Mutating a nanobody against 7,8-dihydroneopterin aldolase

The target is 7,8-dihydroneopterin aldolase from Hyphomicrobiales.

Target sequence: MSGRYTITMKNCAFYAYHGVLPEEERMGQRFFVDVTVDVDDAAALADDFTNAVDYGGLYPVVGAVVTERRFQLIEALAAAIAEAVAAYHQAITRVEVAVRKPSVPIPGILDHVEARLVRDVR

Starting nanobody, numbered sequentially along the chain: QWQLVESGGGLVQAGGSLRLSCTASGFTVSNYVMGWYRQTAGNEREWVAFILRSGSTIYADSVKGRFTISRDNAKNTVYLQMNSLKPEDTAVYYCAAIPPRSGAISWGQGTPVTVSS

The predicted pose of the binder on its target:
Amino acid sequence: MSGRYTITMKNCAFYAYHGVLPEEERMGQRFFVDVTVDVDDAAALADDFTNAVDYGGLYPVVGAVVTERRFQLIEALAAAIAEAVAAYHQAITRVEVAVRKPSVPIPGILDHVEARLVRDVR
Amino acid sequence: QWQLVESGGGLVQAGGSLRLSCTASGFTVSNYVMGWYRQTAGNEREWVAFILRSGSTIYADSVKGRFTISRDNAKNTVYLQMNSLKPEDTAVYYCAAIPPRSGAISWGQGTPVTVSS
Repeated sequence: MSGRYTITMKNCAFYAYHGVLPEEERMGQRFFVDVTVDVDDAAALADDFTNAVDYGGLYPVVGAVVTERRFQLIEALAAAIAEAVAAYHQAITRVEVAVRKPSVPIPGILDHVEARLVRDVR
Repeated sequence: QWQLVESGGGLVQAGGSLRLSCTASGFTVSNYVMGWYRQTAGNEREWVAFILRSGSTIYADSVKGRFTISRDNAKNTVYLQMNSLKPEDTAVYYCAAIPPRSGAISWGQGTPVTVSS
């Protein structure tokens, strides 16, 4: 019960080449990612920075998936991020990922499309 | 101070295999995300593979199914087994460690790999 908390990395920006269209694969665009992890671990609450879930390590893992893998669907990208984050540390019990794509190739005006995925780890 | 020393690079023909090693000192490899990046002339370093603290592995699309990252905690060493090598795999390969909270990746000196056709 005690020792449960969340960590959020909000609005992480990456340049990547996801999308169905050939133009998206060639030109790329910015993608924005939120990652929230639920943690069941007393280390951070006991000020044990060595053993606590480390968002400094989560960020490069997320970045590697976003920039070095390519998906047609942002839903698939969100799932891949969630899988990598869930495996990052055994104290993580739940992962929520949102991927936002501002340059949506549809005939309309909107800020972005977002794919949001929740993965329970245990 | 954290140090990473790579070895195992060299010249190999396409279709061949190499195994890179990265021995760490100053920290325990199982406590951190460890990985491999590679760099070709005129380009930024490209991520290749990570081994996560849990022991799970993730790979860039360009190497998936051909490369395997592993670690030996007793030797404080991380490996990259590279099979079915292609000329496109020619690069300098860098071992990487992600330190807690600092945000800066710790790098080795690099080991060159050349794949001839």

All structures and binding outcomes here are computed predictions, and none has been measured.

Step 1 makes the mutation Arg53Gly in the binder's CDR2, and the modelled interaction stays about the same. The arginine hydrogen-bonds to target His89 and lies against it, whereas glycine only grazes target Ala87 and Tyr88. Since the whole side chain can go at no clear cost, its hydrogen bond probably contributes little. The starting design remains the baseline, the best design so far, on which each new mutation is made and against which it is judged.

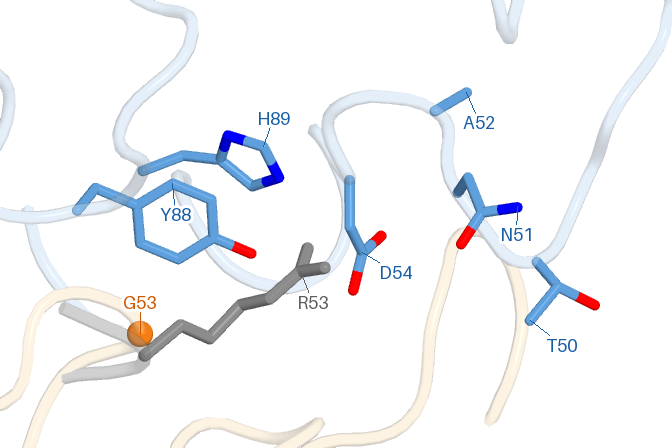
Arg53Gly, with the old side chain in gray, the new residue in orange, and target residues including Asp54, Tyr88 and His89 in blue. Dashes in these pictures mark polar contacts in a single prediction; the text goes by what most predictions agree on, which may be fewer bonds.

Step 2 tries Leu52Trp, next door in CDR2, and the modelled interaction gets weaker. Leucine rests on a hydrophobic patch formed by the target's helical residues Val61, Ala87 and Tyr88. The tryptophan variant cannot be placed on the target with confidence, so crowding by the large indole ring is only a possible explanation. Leucine stays.

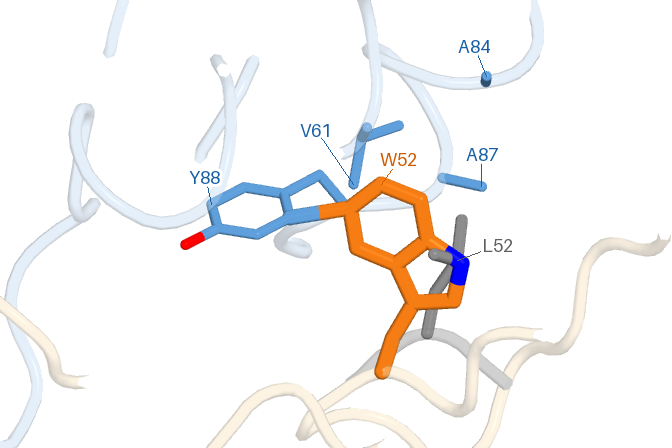
Leu52Trp with target Val61, Ala84, Ala87 and Tyr88.

Step 3, Ile105Thr in CDR3, leaves the modelled interaction essentially unchanged. Neither isoleucine nor the smaller, more polar threonine holds a consistent contact with the target, and the mutation is not carried forward.

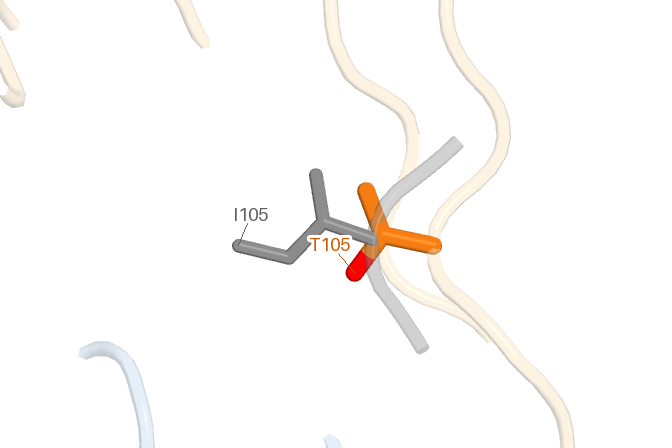
Ile105Thr, with no target residue near enough to be drawn.

Step 4 combines Phe50Glu + Ser54Leu in CDR2, and the modelled interaction weakens. In the baseline, binder Phe50 covers target Pro60, Val61 and Ala64, while Ser54 hydrogen-bonds to the backbone of target Ala87. The variant has no reliable binding orientation. Burying a carboxylate against nonpolar residues is usually costly, and leucine has no hydroxyl to offer, but the two effects cannot be separated here. Both mutations are dropped.

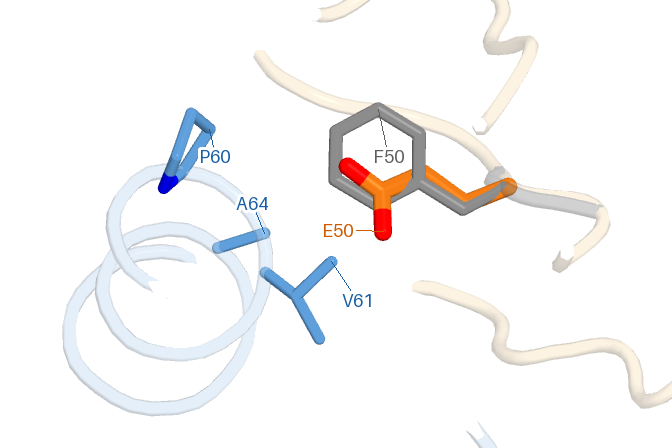
Phe50Glu, laid onto the earlier design's pose, with target Pro60, Val61 and Ala64.

Step 5 pairs Val33Ile + Ala104Lys, in CDR1 and CDR3, and gives a weaker modelled interaction. Binder Val33 sits against target Val61 and Tyr88, while Ala104 has no lasting partner. The variant's placement is uncertain, so the contacts cannot tell us whether the added bulk or the added charge is responsible. The baseline stands.

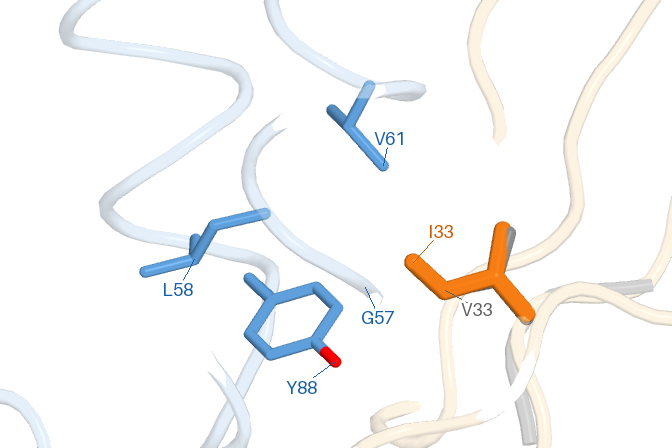
Val33Ile, laid onto the earlier design's pose, with target Gly57, Leu58, Val61 and Tyr88.

Step 6 introduces Ser54Asn in CDR2, and the modelled interaction holds level. Serine's hydrogen bond to the backbone of target Ala87 gives way to simple packing against that residue. Elsewhere, binder Leu52 gains target Ala84 and binder Arg101 loses target Tyr55. These shifts may cancel, or each may matter little. Serine is retained.

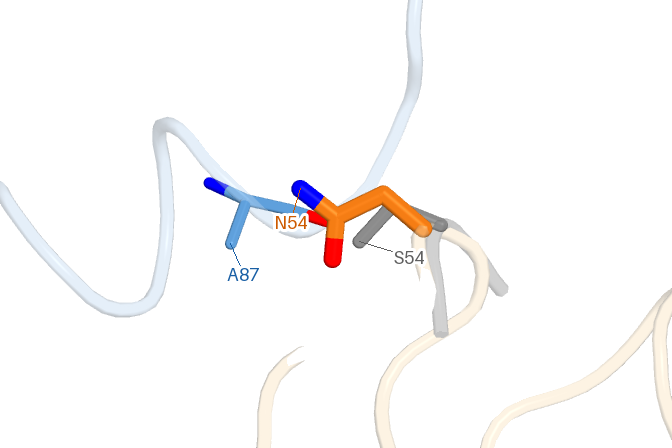
Ser54Asn beside target Ala87.

Step 7 tries Leu52Phe in CDR2, and the modelled interaction gets stronger. Phenylalanine keeps leucine's contacts with target Val61, Ala87 and Tyr88 and also reaches Ala84. Its neighbours give something up: binder Val33 leaves target Val61, Arg53 stops packing against target His89, and Ser54 loses its hydrogen bond to target Ala87. The flat, hydrophobic ring appears to cover the patch well enough to outweigh those losses. Phe52 enters the baseline.

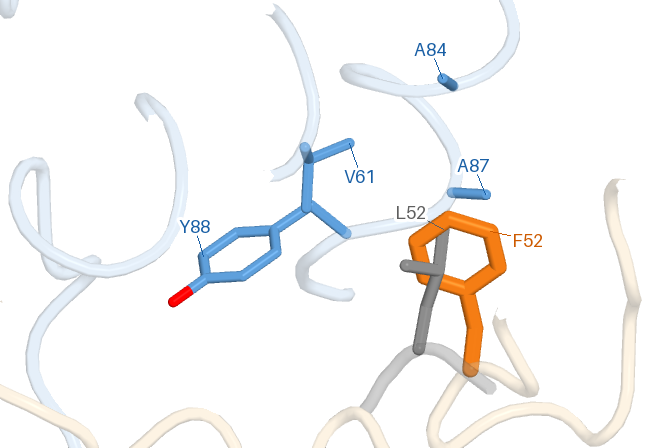
Leu52Phe with target Val61, Ala84, Ala87 and Tyr88.

Step 8 combines Ser56Val + Pro99Arg, in CDR2 and CDR3, and the modelled interaction strengthens. Serine hardly reaches target Ala87, whereas valine settles against it, plausibly extending the hydrophobic contact around binder Phe52. At position 99, proline skims target Asp54 and Gly57, and arginine only skims Asp54, forming no salt bridge despite its opposite charge. Neither mutation is tested alone, so the credit belongs to the pair, and both are carried forward.

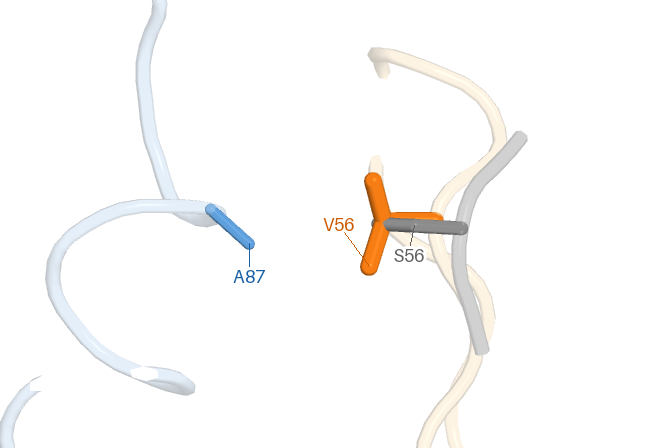
Ser56Val beside target Ala87.

Step 9 makes the reversion Phe52Leu, and the modelled interaction becomes far weaker. Leucine holds target Val61 and Ala87 but loses Ala84 and Tyr88. Binder Val33 regains target Val61, and binder Ser54 recovers its hydrogen bond to the backbone of target Ala87, yet these seem a poor substitute for the ring. The baseline keeps Phe52.

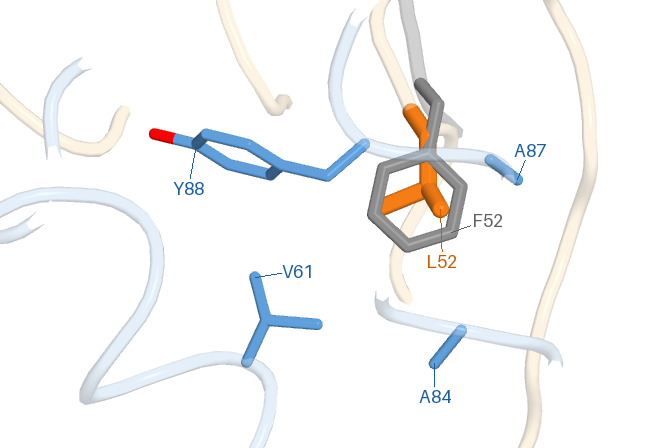
Phe52Leu with target Val61, Ala84, Ala87 and Tyr88.

Step 10 repeats Ser54Asn on the present baseline, with no appreciable change in the modelled interaction. Serine and asparagine alike now only brush target Ala87, which suggests that this position lies at the rim of the interface, where either small polar residue will do. Serine stays.

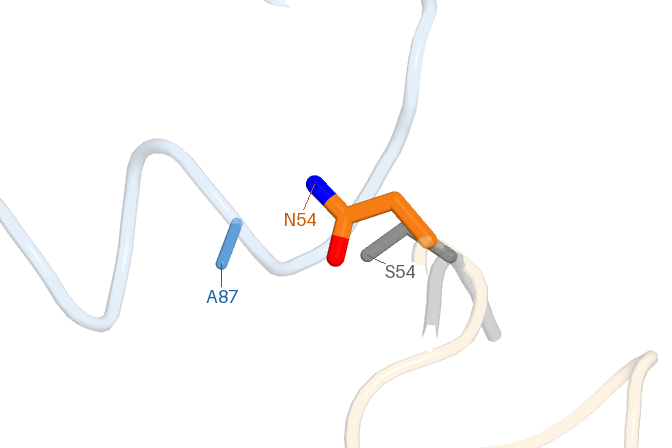
Ser54Asn near target Ala87.

Step 11 makes Phe50Tyr + Arg101Lys, in CDR2 and CDR3, and the modelled interaction is much weaker. In the baseline, Phe50 lies on target Val61 and Ala64, while Arg101 touches target Phe49 and hydrogen-bonds through its backbone to target Asp54. The variant docks differently. Tyr50 packs against and hydrogen-bonds to target Arg69, and Lys101 meets target Tyr17 and makes a backbone hydrogen bond to target Arg70. A hydroxyl may be unwelcome on the nonpolar helix face, but either mutation could be responsible. Two conservative-looking changes are enough to shift the predicted pose, and neither is kept.

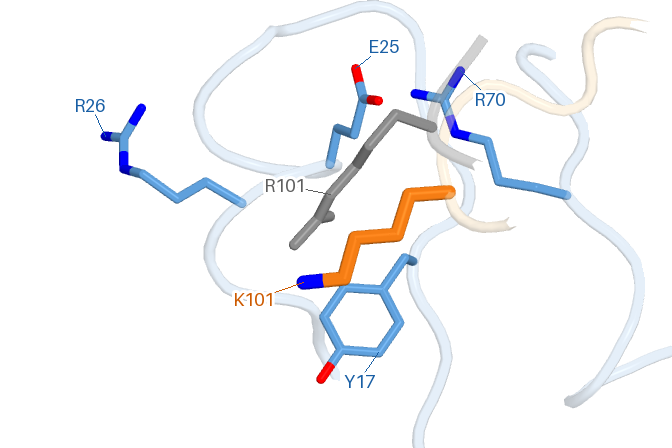
Arg101Lys, with the old binder laid onto the new pose, near target Tyr17, Glu25, Arg26 and Arg70.

Step 12 tries Arg101Trp in CDR3 and gives a stronger modelled interaction. Tryptophan preserves the backbone hydrogen bond to target Asp54 and the contact with Phe49, then spreads across target Ala52, Val53, Asp54 and Tyr55. It also hydrogen-bonds to the backbone of target Phe49. An indole offers both a broad face and an NH donor, which probably suits this stretch, mostly loop, where side chains and backbone are both within reach. Trp101 joins the baseline.

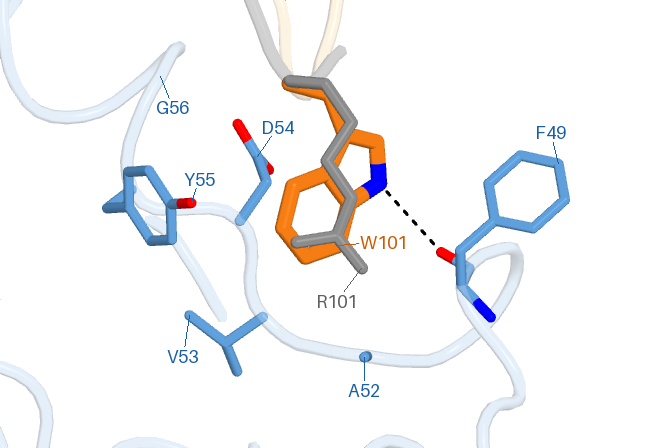
Arg101Trp with target Phe49, Ala52, Val53, Asp54, Tyr55 and Gly56.

In step 13, Val33Tyr in CDR1 makes the modelled interaction far weaker. Valine leans on target Tyr88, and tyrosine keeps that contact while adding a hydrogen bond to the same residue's backbone. The contacts do not explain the loss, although the site may have little room for anything larger than valine. An extra hydrogen bond is no guarantee of improvement, and Val33 stays.

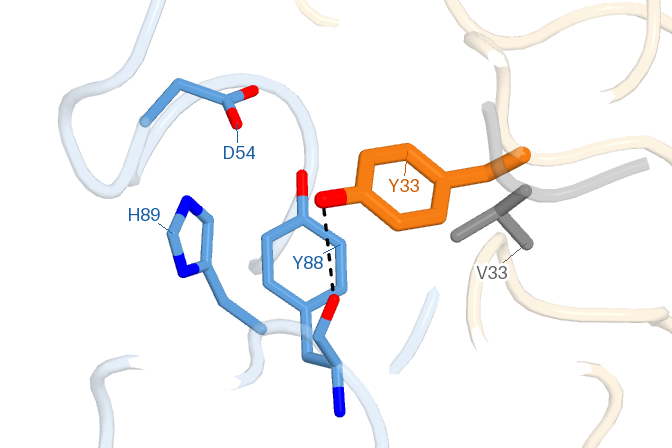
Val33Tyr with target Asp54, Tyr88 and His89.

Step 14 introduces Phe52Trp in CDR2, and the modelled interaction weakens sharply. Tryptophan still covers target Val61, Ala84 and Ala87, and it hydrogen-bonds to the backbones of both alanines. However, it loses target Tyr88, and binder Arg53 loses its hydrogen bond to target His89. Taken with step 2, this suggests that indole is too large or the wrong shape for the patch. Phenylalanine is retained.

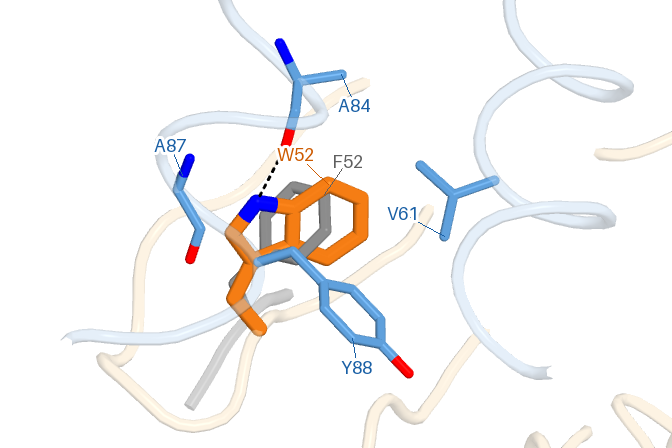
Phe52Trp with target Val61, Ala84, Ala87 and Tyr88.

Step 15 returns to Ile105Thr in CDR3, and this time the modelled interaction gets weaker. Neither residue has a stable target contact, but other positions lose theirs: binder Phe52 leaves target Ala84, binder Ile98 leaves target Gly57, and binder Arg53 no longer hydrogen-bonds to target His89. Isoleucine may help support the binding loops in a way that matters more now than in step 3, where the same mutation is neutral. The baseline is unchanged.

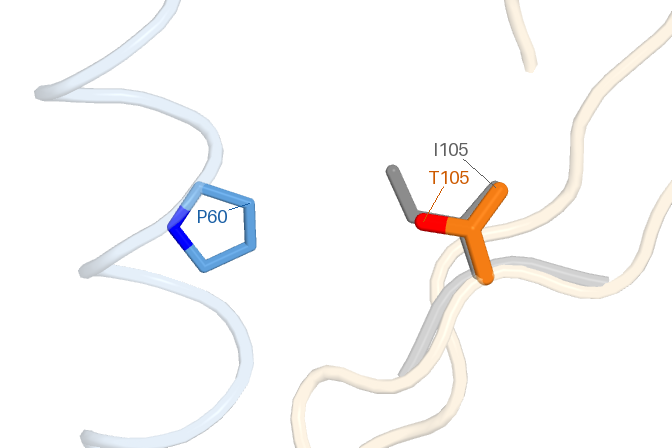
Ile105Thr with target Pro60.

Step 16 combines Phe52Leu + Trp101Phe, and the modelled interaction comes out far weaker. Leu52 loses target Ala84 and Tyr88. Phe101 keeps target Phe49 and Asp54, including the backbone hydrogen bond to Asp54, but gives up Ala52, Val53, Tyr55 and the hydrogen bond to Phe49. Binder Arg53 gains a salt bridge with target Asp54, and binder Val33 and Ser54 recover the same contacts as in step 9, without rescuing the design. Both smaller side chains cover less of the target, though their shares of the loss are unknown. Neither is adopted.

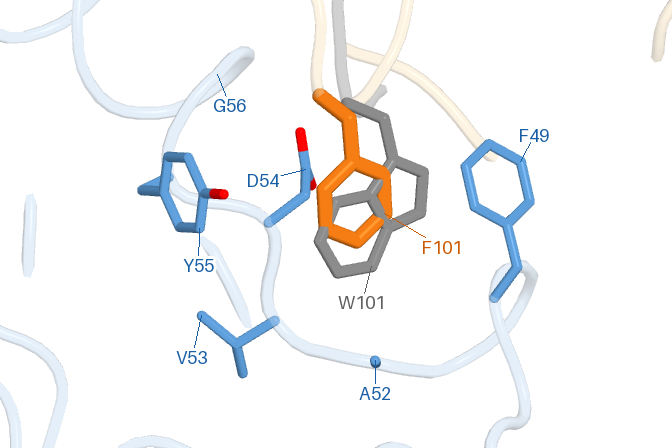
Trp101Phe with target Phe49, Ala52, Val53, Asp54, Tyr55 and Gly56.

Step 17, Arg53Gln in CDR2, leaves the modelled interaction about where it was. Arginine's hydrogen bond to target His89 is replaced by a glancing contact. As with glycine in step 1, the bond seems dispensable, perhaps because water can satisfy both partners about as well. The baseline keeps arginine.

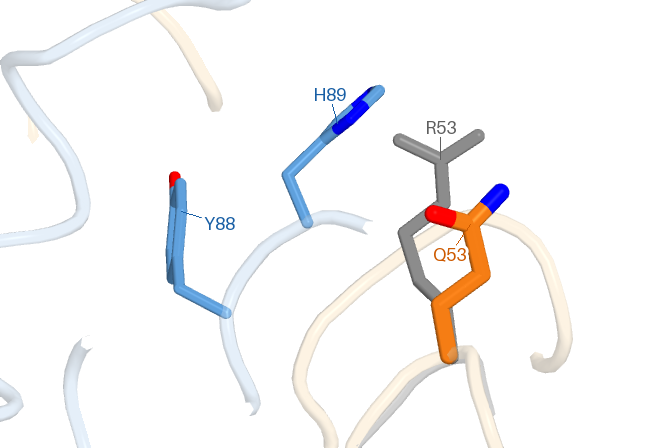
Arg53Gln with target Tyr88 and His89.

Step 18 makes Ser102His in CDR3, and the modelled interaction weakens. Serine lightly touches target Gly56, while histidine finds no consistent partner. So small a change in contacts does not explain the result, although a bulkier residue could disturb the loop beside binder Trp101. Serine stays.

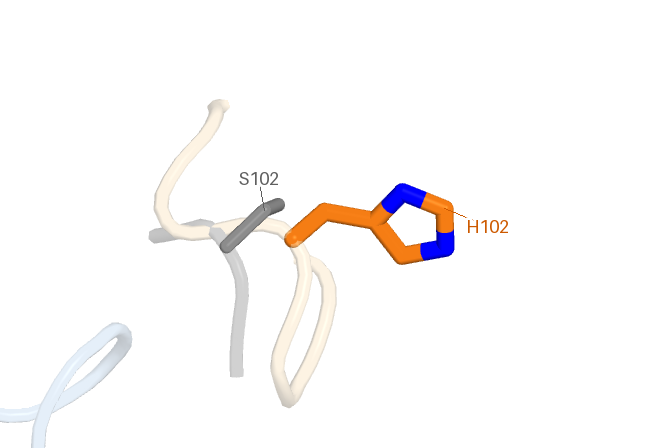
Ser102His, with no target residue near enough to be drawn.

Step 19 tests Phe52Leu alone, with Trp101 in place, and the modelled interaction is again much weaker. Leucine reaches target Val61, Ala84 and Ala87 but misses Tyr88, while binder Val33 regains target Val61. Every reversion to leucine loses target Tyr88, yet leucine does touch it in the starting design. Phenylalanine's advantage therefore probably lies in spanning the whole patch at once. The mutation is dropped.

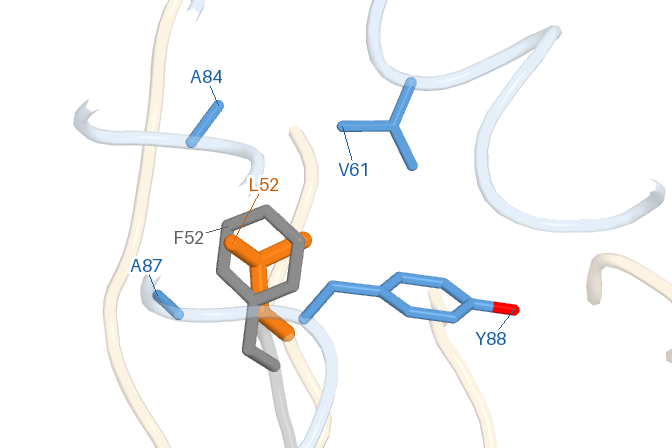
Phe52Leu among target Val61, Ala84, Ala87 and Tyr88.

The best design overall is the baseline set in step 12, which carries Leu52Phe + Ser56Val + Pro99Arg + Arg101Trp. Its modelled interaction is far stronger than that of the starting design, and its interface is predicted with confidence.

Final sequence: QWQLVESGGGLVQAGGSLRLSCTASGFTVSNYVMGWYRQTAGNEREWVAFIFRSGVTIYADSVKGRFTISRDNAKNTVYLQMNSLKPEDTAVYYCAAIRPWSGAISWGQGTPVTVSS

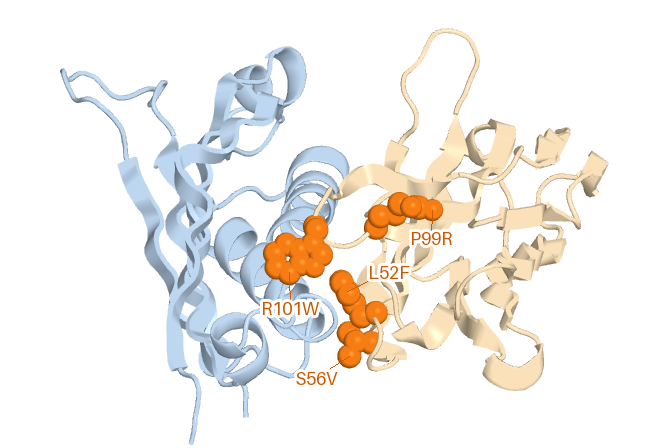
The whole final complex, with the target in pale blue, the binder in pale orange and the side chains that differ from the start as orange spheres.

Against this target, the predictions favor two aromatic anchors, each matched to its own site. Binder position 52 does best with phenylalanine, which spans the helical patch of target Val61, Ala84, Ala87 and Tyr88. Position 101 does best with tryptophan, which lies along target Phe49 and Ala52 through Tyr55 and hydrogen-bonds to the loop's backbone.

Around these anchors, the favored surface is largely nonpolar. Binder Phe50 meets target Val61 and Ala64, Val33 meets target Tyr88, and Val56 meets target Ala87, although the benefit of Val56 is seen only together with Arg99. Other predicted contacts are never varied, so their worth is untested: framework Trp47 on target Ala64 and Glu68, CDR3 Ile98 on target Gly57 and Pro60, Pro100 on target Asp54, and framework Asp61, which forms a salt bridge with target Arg69 and hydrogen bonds to the neighbouring backbone. Binder positions 53 and 54 tolerate the single mutations tried, and their hydrogen bonds appear to add little.

The predictions argue against leucine or tryptophan at binder position 52, tyrosine at 33, histidine at 102 and, in the improved design, threonine at 105. More polar residues at 50 also fare poorly, though only tested alongside other mutations. Above all, they favor hydrophobic side chains sized to their patch of the target, and they do not reward trading that fit for an extra hydrogen bond or salt bridge.